# Side-chain substitutions in a minibinder against a ChsH2 zinc ribbon protein

The target is a bacterial ChsH2 rubredoxin-like zinc ribbon domain-containing protein, and the sequence used here may be a single domain of it.

Target sequence: MSRTRAPVVARWFAGEGEEFRLLGTRCRACASVFFPREDVQCRNPGCQGDDLEEVPLSRRGRVWSYTDSRYRPPSPYVTDPELPWEPHTLIAVELEAERMVVLGQAVPGVAVAELAVGMEVEVVPGVLHEDAETVWTTWQWRPTGVTG

The binder is a 93-residue minibinder with this starting sequence: QELNLVLNEDYTLKANFEDEDENKAELTVEIKDKDDDDEKYYFVIRAKKKDGGYSVEIEYLDDENKEEILELLTKKEISFLEQAFRIFLYYYQ

A model of the two together, with the target as the first chain:
């Protein structure tokens, strides 16, 4: 029986299939783009704008850096550590249009040895963690298989 | 809660996230020369919970340390560290 599915964070990503995107924030005063989202005030220190709009970020990017260390989500609701969860390789992905680098997990099964700087990846929905009642969804980066 | 990255051809970066309580967290950053274990630089990014979000601030050991860090890291790299820290804050909070 499937548990309820819920995003680990609200409104940081949306969509299905090829329409899945991270959702960032653009400040209309200085045109800076941020991720994670900002709802109150522009994060640019030289700007005090508060006219913020949600914008979808590029689906594809290139590996900027990667790590052998694994990010493990907290288990705030889990009292049984035996529930299935496995660490994922973390990668930092450069989005050229937004001029930013976004951290995220690689999809399961991608080993550090398979990663290279400049490798093209695309963002897809994935599972960060499960507890007794909920499957917590997140974004993940999937190699596109395109040699550059 | 450790992140290790190849920063560029000369340096690697190790960042360690710690959540002290619901209102405060820190990211301890170590920048290390790839070929010289004795060449290391440290600083901390701290967050305090405020209305509607977090106030995030970089804490340097002193003015000399600050100048060294700003020579080692580009604006993009600093921005990435802040972004990664904010991601960790949500996943741990």

The target site includes strand residues such as W64, S65, V101, L103 and W139, loop residues such as V8, W12, P36 and R43, and the helical Y71. The binder meets it with its first strand, its second helix and the loop that follows. All structures and binding outcomes described here come from computation, and none from experiment. Each round modifies the template, meaning the best design so far, and is judged against it.

## Round 1: Y91I

The Y91I substitution is predicted to enhance affinity. In the loop after the binder's second helix, tyrosine rests against target V8, L128 and W139 and hydrogen-bonds to T138. Isoleucine gives up that bond but lies against V8, V9, W12 and W139. Binder I87 also gains target L103, and binder Y92 gains L90 and Q105, while binder L3 leaves target L90. A compact, branched hydrocarbon seems to suit this nonpolar patch better than a hydroxyl-bearing ring. Y91I enters the template.

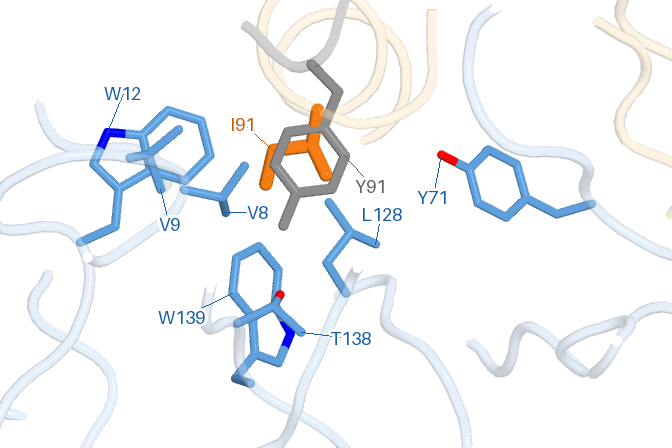
Y91I near target V8, V9, W12 and W139, with the old side chain in gray, the new one in orange and target residues in blue. These views use one predicted model apiece and draw its polar contacts as dashes; the description keeps to bonds found in a majority of the models.

## Round 2: E77K

Predicted affinity after E77K stands far below that of the template. Glutamate, on the binder's second helix, lies against target W64, whereas the lysine variant cannot be placed on the target with confidence. Charge reversal may be responsible, but the glutamate has no salt bridge to the target, so the contacts do not explain a loss this large. E77 is retained.

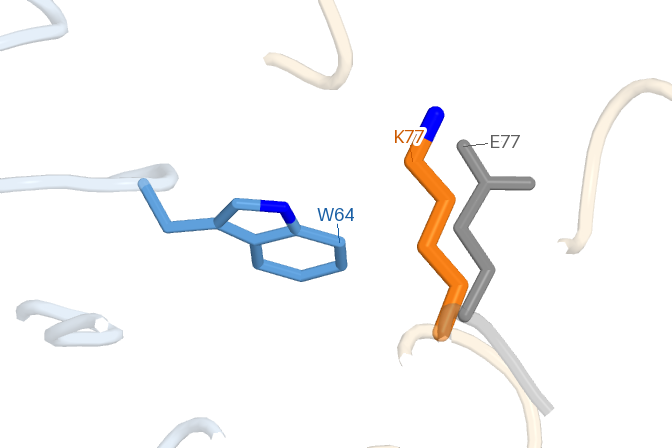
E77K beside target W64.

## Round 3: F80Y

With F80Y, the binder is expected to bind about as before. Phenylalanine, on the second helix, sits against target W64, A92, V101 and L103. Tyrosine keeps W64 and V101, exchanges the others for E94, R99 and M100, and hydrogen-bonds to E94. Binder N4 and V6 gain backbone hydrogen bonds to target D68 and Y66, while binder L5 and K76 lose packing. The polar gains plausibly offset the nonpolar losses, and the template keeps F80.

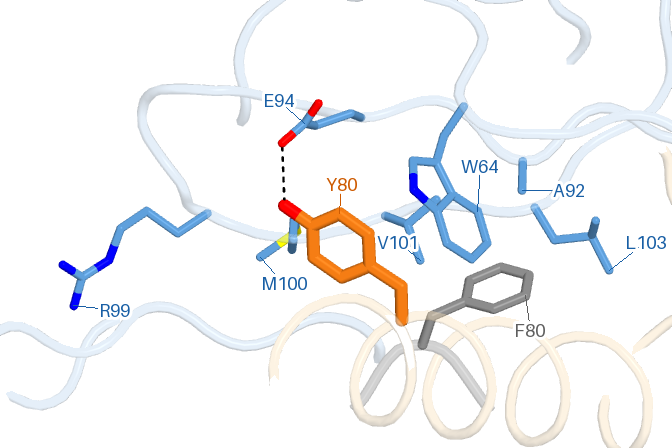
F80Y among target W64, A92, E94, V101 and L103.

## Round 4: G52S+K76N

The G52S+K76N variant is predicted to bind less strongly. Binder G52, in a loop, has no stable contact, and serine there only grazes target V40. On the second helix, binder K76 forms a salt bridge with target E94 and lies against V101; the shorter, neutral asparagine loses both and merely brushes R99. Binder F88 gains target Y71. The missing salt bridge is a likely cause, although the substitutions are not separated. Neither is kept.

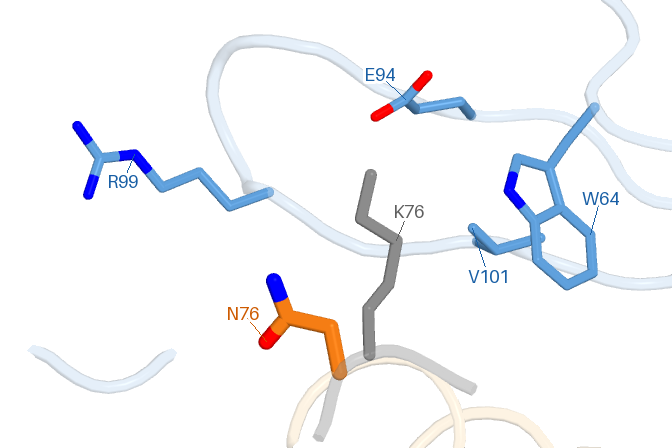
K76N with target W64, E94, R99 and V101.

## Round 5: K76I+I91T

The K76I+I91T pair severely compromises predicted affinity. No reliable bound arrangement emerges, so the new contacts are unknown. Isoleucine at binder position 76 cannot form the salt bridge to target E94, and threonine at 91 brings a hydroxyl to the nonpolar patch of target V8, V9, W12 and W139. Either or both could account for the loss, and the template is unchanged.

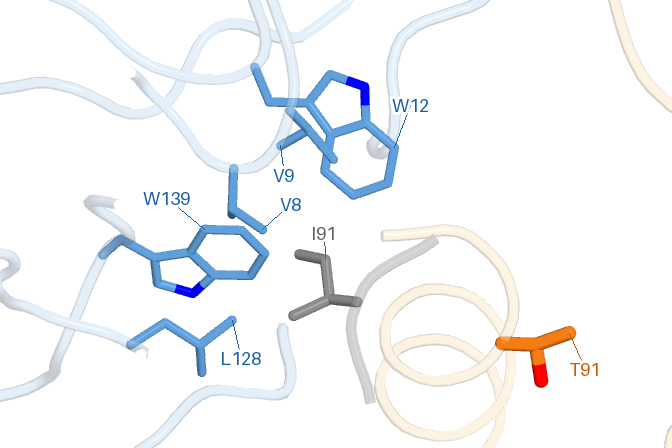
I91T, with the variant laid onto the template's pose, near target V8, V9, W12 and W139.

## Round 6: S79N

For S79N, modelled binding improves relative to the template. Position 79 lies on the binder's second helix, next to F80, but neither serine nor asparagine makes a lasting contact with the target. The contacts therefore do not explain the gain, although an indirect effect on the helix is conceivable. S79N joins Y91I in the template.

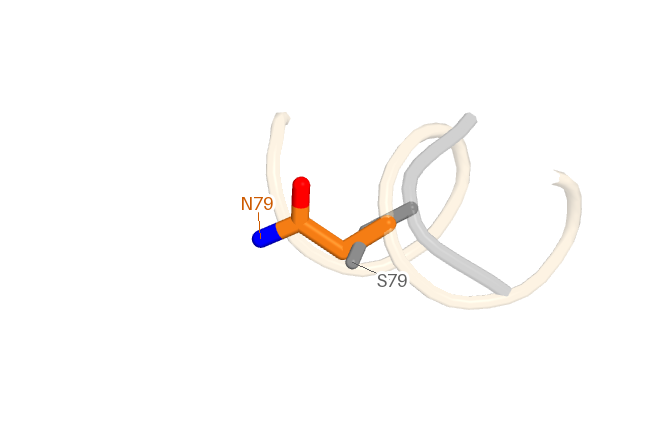
S79N, with no target residue close enough to be drawn.

## Round 7: N4Q+F88V

The N4Q+F88V pair is predicted to reduce affinity sharply. On the binder's first strand, N4 only skims target Y66, T67, S69 and Y71, and glutamine likewise skims T67 and D68. On the second helix, F88 lies against target L103, which valine does not reach. Binder I87 trades target L103 for P36, binder Y90 and I91 lose V9, and binder V6 gains a backbone hydrogen bond to Y66. Reduced nonpolar cover may explain the result, but F88V is not tested alone. Both substitutions are dropped.

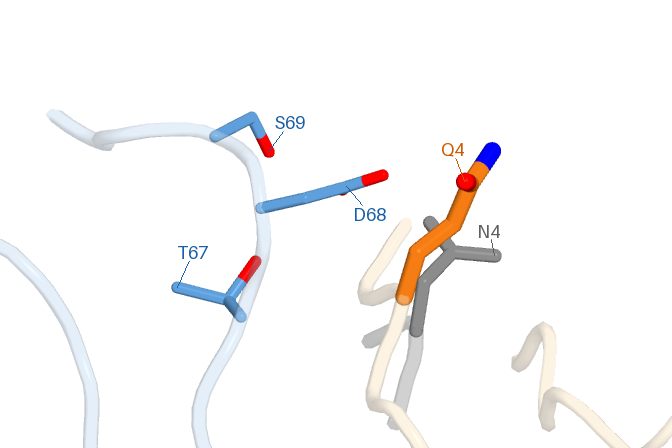
N4Q alongside target T67, D68 and S69.

## Round 8: K76E

Computed affinity after K76E falls below that of the template. Glutamate still lies against target V101, as lysine does, but it replaces the salt bridge to target E94 with two negative charges close together. Because this packing survives and nothing else is substituted, the result points to charge as an important property of this helix position. K76 stays.

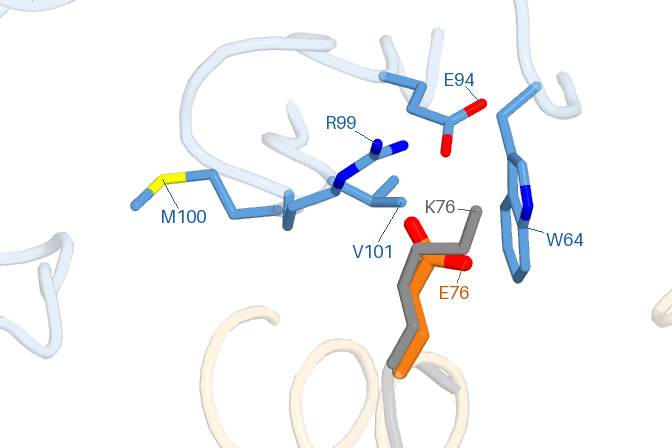
K76E with target E94, V101 and their neighbors.

## Round 9: E2D

Carrying E2D, the binder is predicted to hold the target about as tightly as before. Both acidic side chains, near the start of the first strand, make only glancing contact with target Y71. Binder F88 loses its contact with target L103, without evident cost. Shortening such a peripheral side chain appears to matter little, and the template keeps E2.

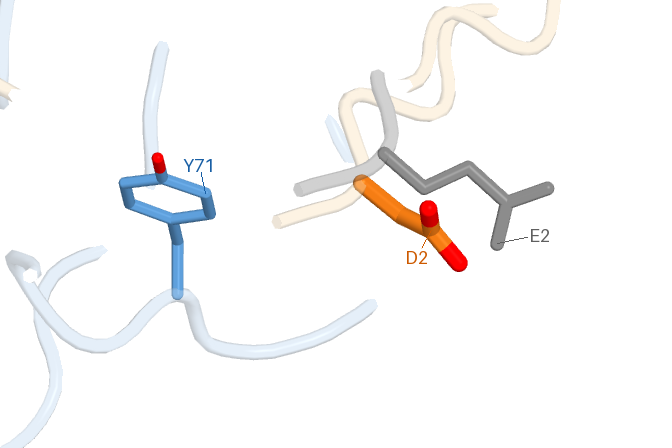
E2D beside target Y71.

## Round 10: L3I

The L3I variant is expected to bind less strongly. Leucine, on the binder's first strand, lightly touches target T67, L90 and L103, and isoleucine lightly touches only L90 and L103. Farther off, binder Y90, I91 and Y92 lose target V9, L128 and L90, respectively. Since the two side chains are similarly hydrophobic, shape is the likelier cause, perhaps through a small shift in how the binder sits. L3 is retained.

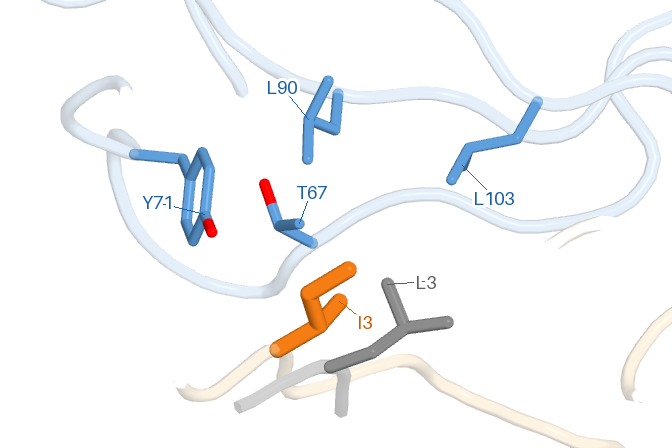
L3I near target T67, Y71, L90 and L103.

## Round 11: L3N

The L3N substitution compromises predicted affinity. Asparagine leaves the leucine's light contacts with target T67, L90 and L103 and instead grazes S69 and Y71. Binder L5 loses target S65 and Y66, and binder Y90 loses V9. Together with L3I, this suggests that leucine's shape and nonpolar character help seat the binder, despite its modest direct contact. The template is unchanged.

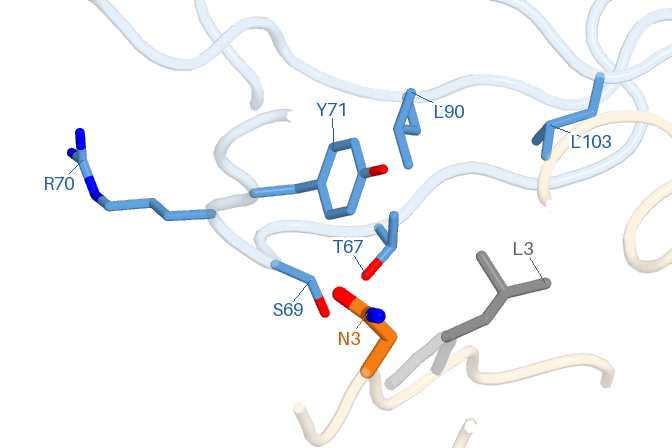
L3N with target T67, S69, Y71, L90 and L103.

## Round 12: K76H

For K76H, predicted binding deteriorates relative to the template. Histidine lies against target W64, M100 and V101 and replaces the lysine's salt bridge to E94 with a hydrogen bond. Binder Q1 also gains target Y71, and binder I87 gains P36. Histidine is mostly uncharged at neutral pH, so the added packing apparently cannot make up for the positive charge, which every replacement tried here gives up. K76 stays.

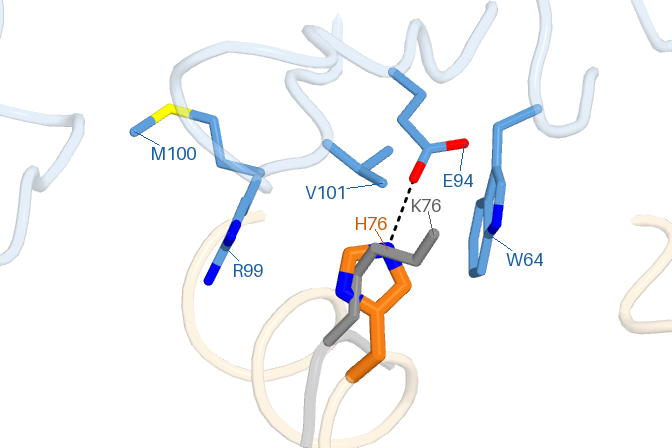
K76H among target W64, E94, M100 and V101.

## Round 13: V6K+R86L

The V6K+R86L pair is predicted to be affinity-reducing. On the binder's first strand, lysine preserves the valine's backbone hydrogen bond to target S65. On the second helix, R86 lies against target P36 and R43, while leucine keeps only P36, which binder Q83 now also touches. Removing the like-charge pairing with R43 might seem helpful, but the packing against R43 goes with it. The loss cannot be assigned to either substitution, and neither is kept.

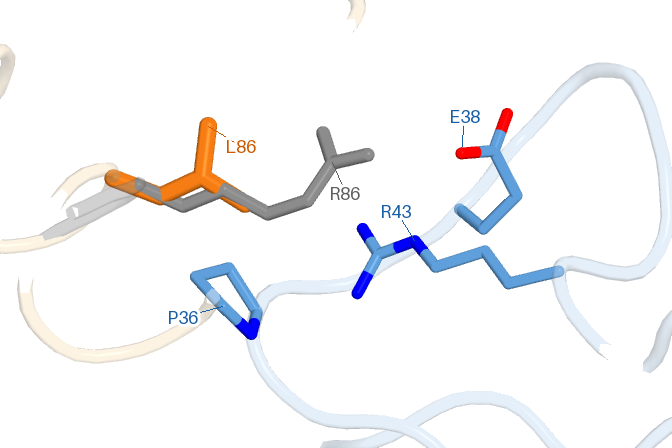
R86L near target P36, E38 and R43.

## Round 14: Q1I

After Q1I, modelled affinity stands below that of the template. The binder's N-terminal glutamine just brushes target R72, whereas isoleucine settles against Y71 and P74. Binder Q83 gains contact with target P36 and a hydrogen bond to the backbone of F35. However, binder L5 and V6 lose their packing and backbone hydrogen bond, respectively, with target S65, and binder Y90 loses V9. The new contact at the tip may pull the strand out of position. Q1 is retained.

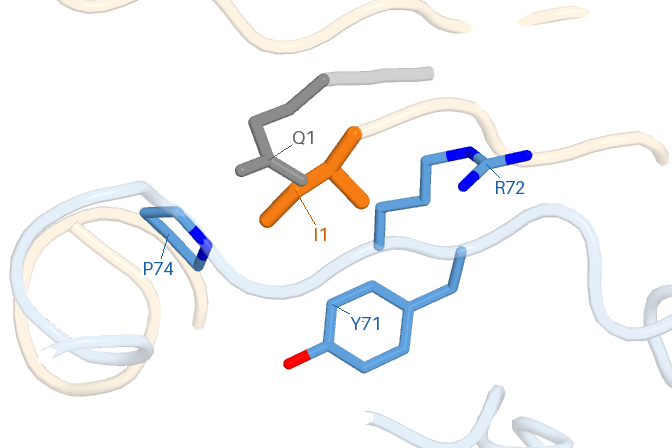
Q1I beside target Y71, R72 and P74.

## Round 15: V6N+Y92K

With V6N+Y92K, the binder is predicted to bind the target more tightly. Asparagine on the first strand maintains the valine's backbone hydrogen bond to target S65. In the binder's C-terminal loop, Y92 rests against target L90 and Q105, whereas lysine only grazes L128. Binder L5 loses target Y66, and binder I91 loses L128. These reduced contacts do not explain the improvement, and neither substitution can be credited alone. Both enter the template.

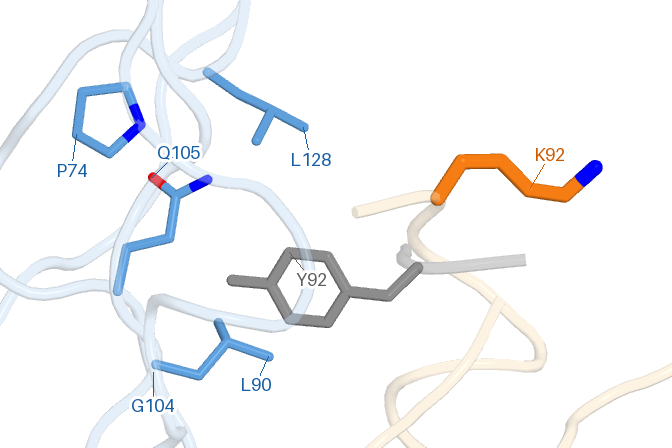
Y92K with target L90, Q105 and L128.

## Round 16: L5F

The L5F variant is predicted to bind less strongly. Leucine, on the binder's first strand, lies against target S65. Phenylalanine extends this to Y66, T67 and L103, while binder L3 loses its own contact with target L103. The larger ring may crowd the space between the binder and target strands, displacing a neighbor as it adds contacts. L5 stays.

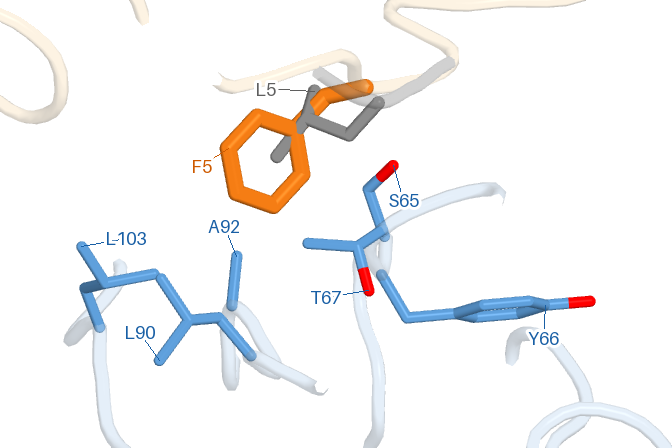
L5F against target S65, Y66, T67 and L103.

## Round 17: K75W

The K75W substitution lowers computed affinity. Lysine, on the binder's second helix, has no persistent target contact, while tryptophan lies against target F34, R43, N44 and P45. Binder L5, L7 and K76 also gain target Y66, W64 and R99, respectively. These additions do not explain the decline, but they show that a larger interface need not be predicted to bind better. K75 is retained.

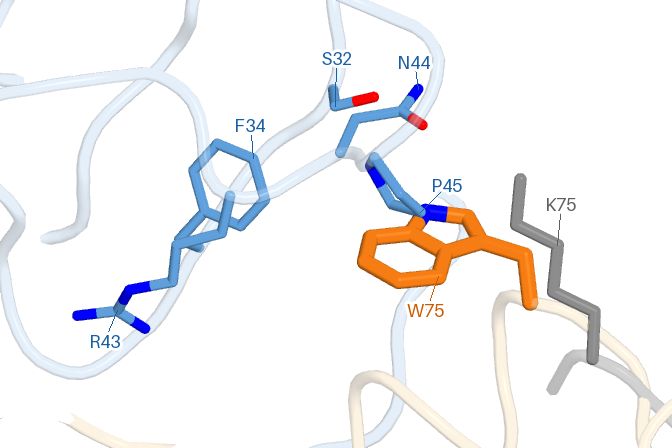
K75W near target F34, R43, N44 and P45.

## The resulting design

The best design carries V6N+S79N+Y91I+Y92K. It is predicted to bind far better than the starting design, and its interface is modelled with confidence.

Final sequence: QELNLNLNEDYTLKANFEDEDENKAELTVEIKDKDDDDEKYYFVIRAKKKDGGYSVEIEYLDDENKEEILELLTKKEINFLEQAFRIFLYIKQ

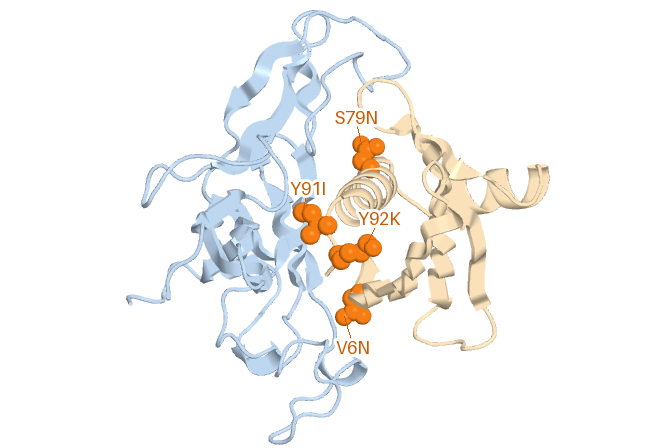
The final complex, with the target in pale blue, the binder in pale orange and the side chains that differ from the start as orange spheres.

## What the target asks of a binder

The predictions favor a helix that presents nonpolar side chains to the target's strands and loops. Binder F80 covers target W64, A92, V101 and L103, and tyrosine serves about as well. Binder I87 meets target P36, L103 and W139, F88 meets L103, and Y90 meets W12. At binder position 91, isoleucine is preferred to tyrosine against target V8, V9, W12 and W139.

Around this core, the predictions favor lysine at binder position 76, paired with target E94, and glutamate at 77, against target W64. Binder Q83 hydrogen-bonds to the backbone of target V101 and L103, and binder R86 lies against P36 and R43, although neither is varied alone. On the binder's strand, leucine is preferred at positions 3 and 5, and position 6 bonds to target S65 through its backbone. N79 and the N6 and K92 pair are also favored, for reasons the contacts do not reveal.

The models argue against removing the positive charge at binder position 76, reversing the charge at 77, or adding hydrophobic bulk at 1, 5 or 75 merely to gain contacts. I91T and F88V also warrant caution, since each appears in a pair with a large predicted loss.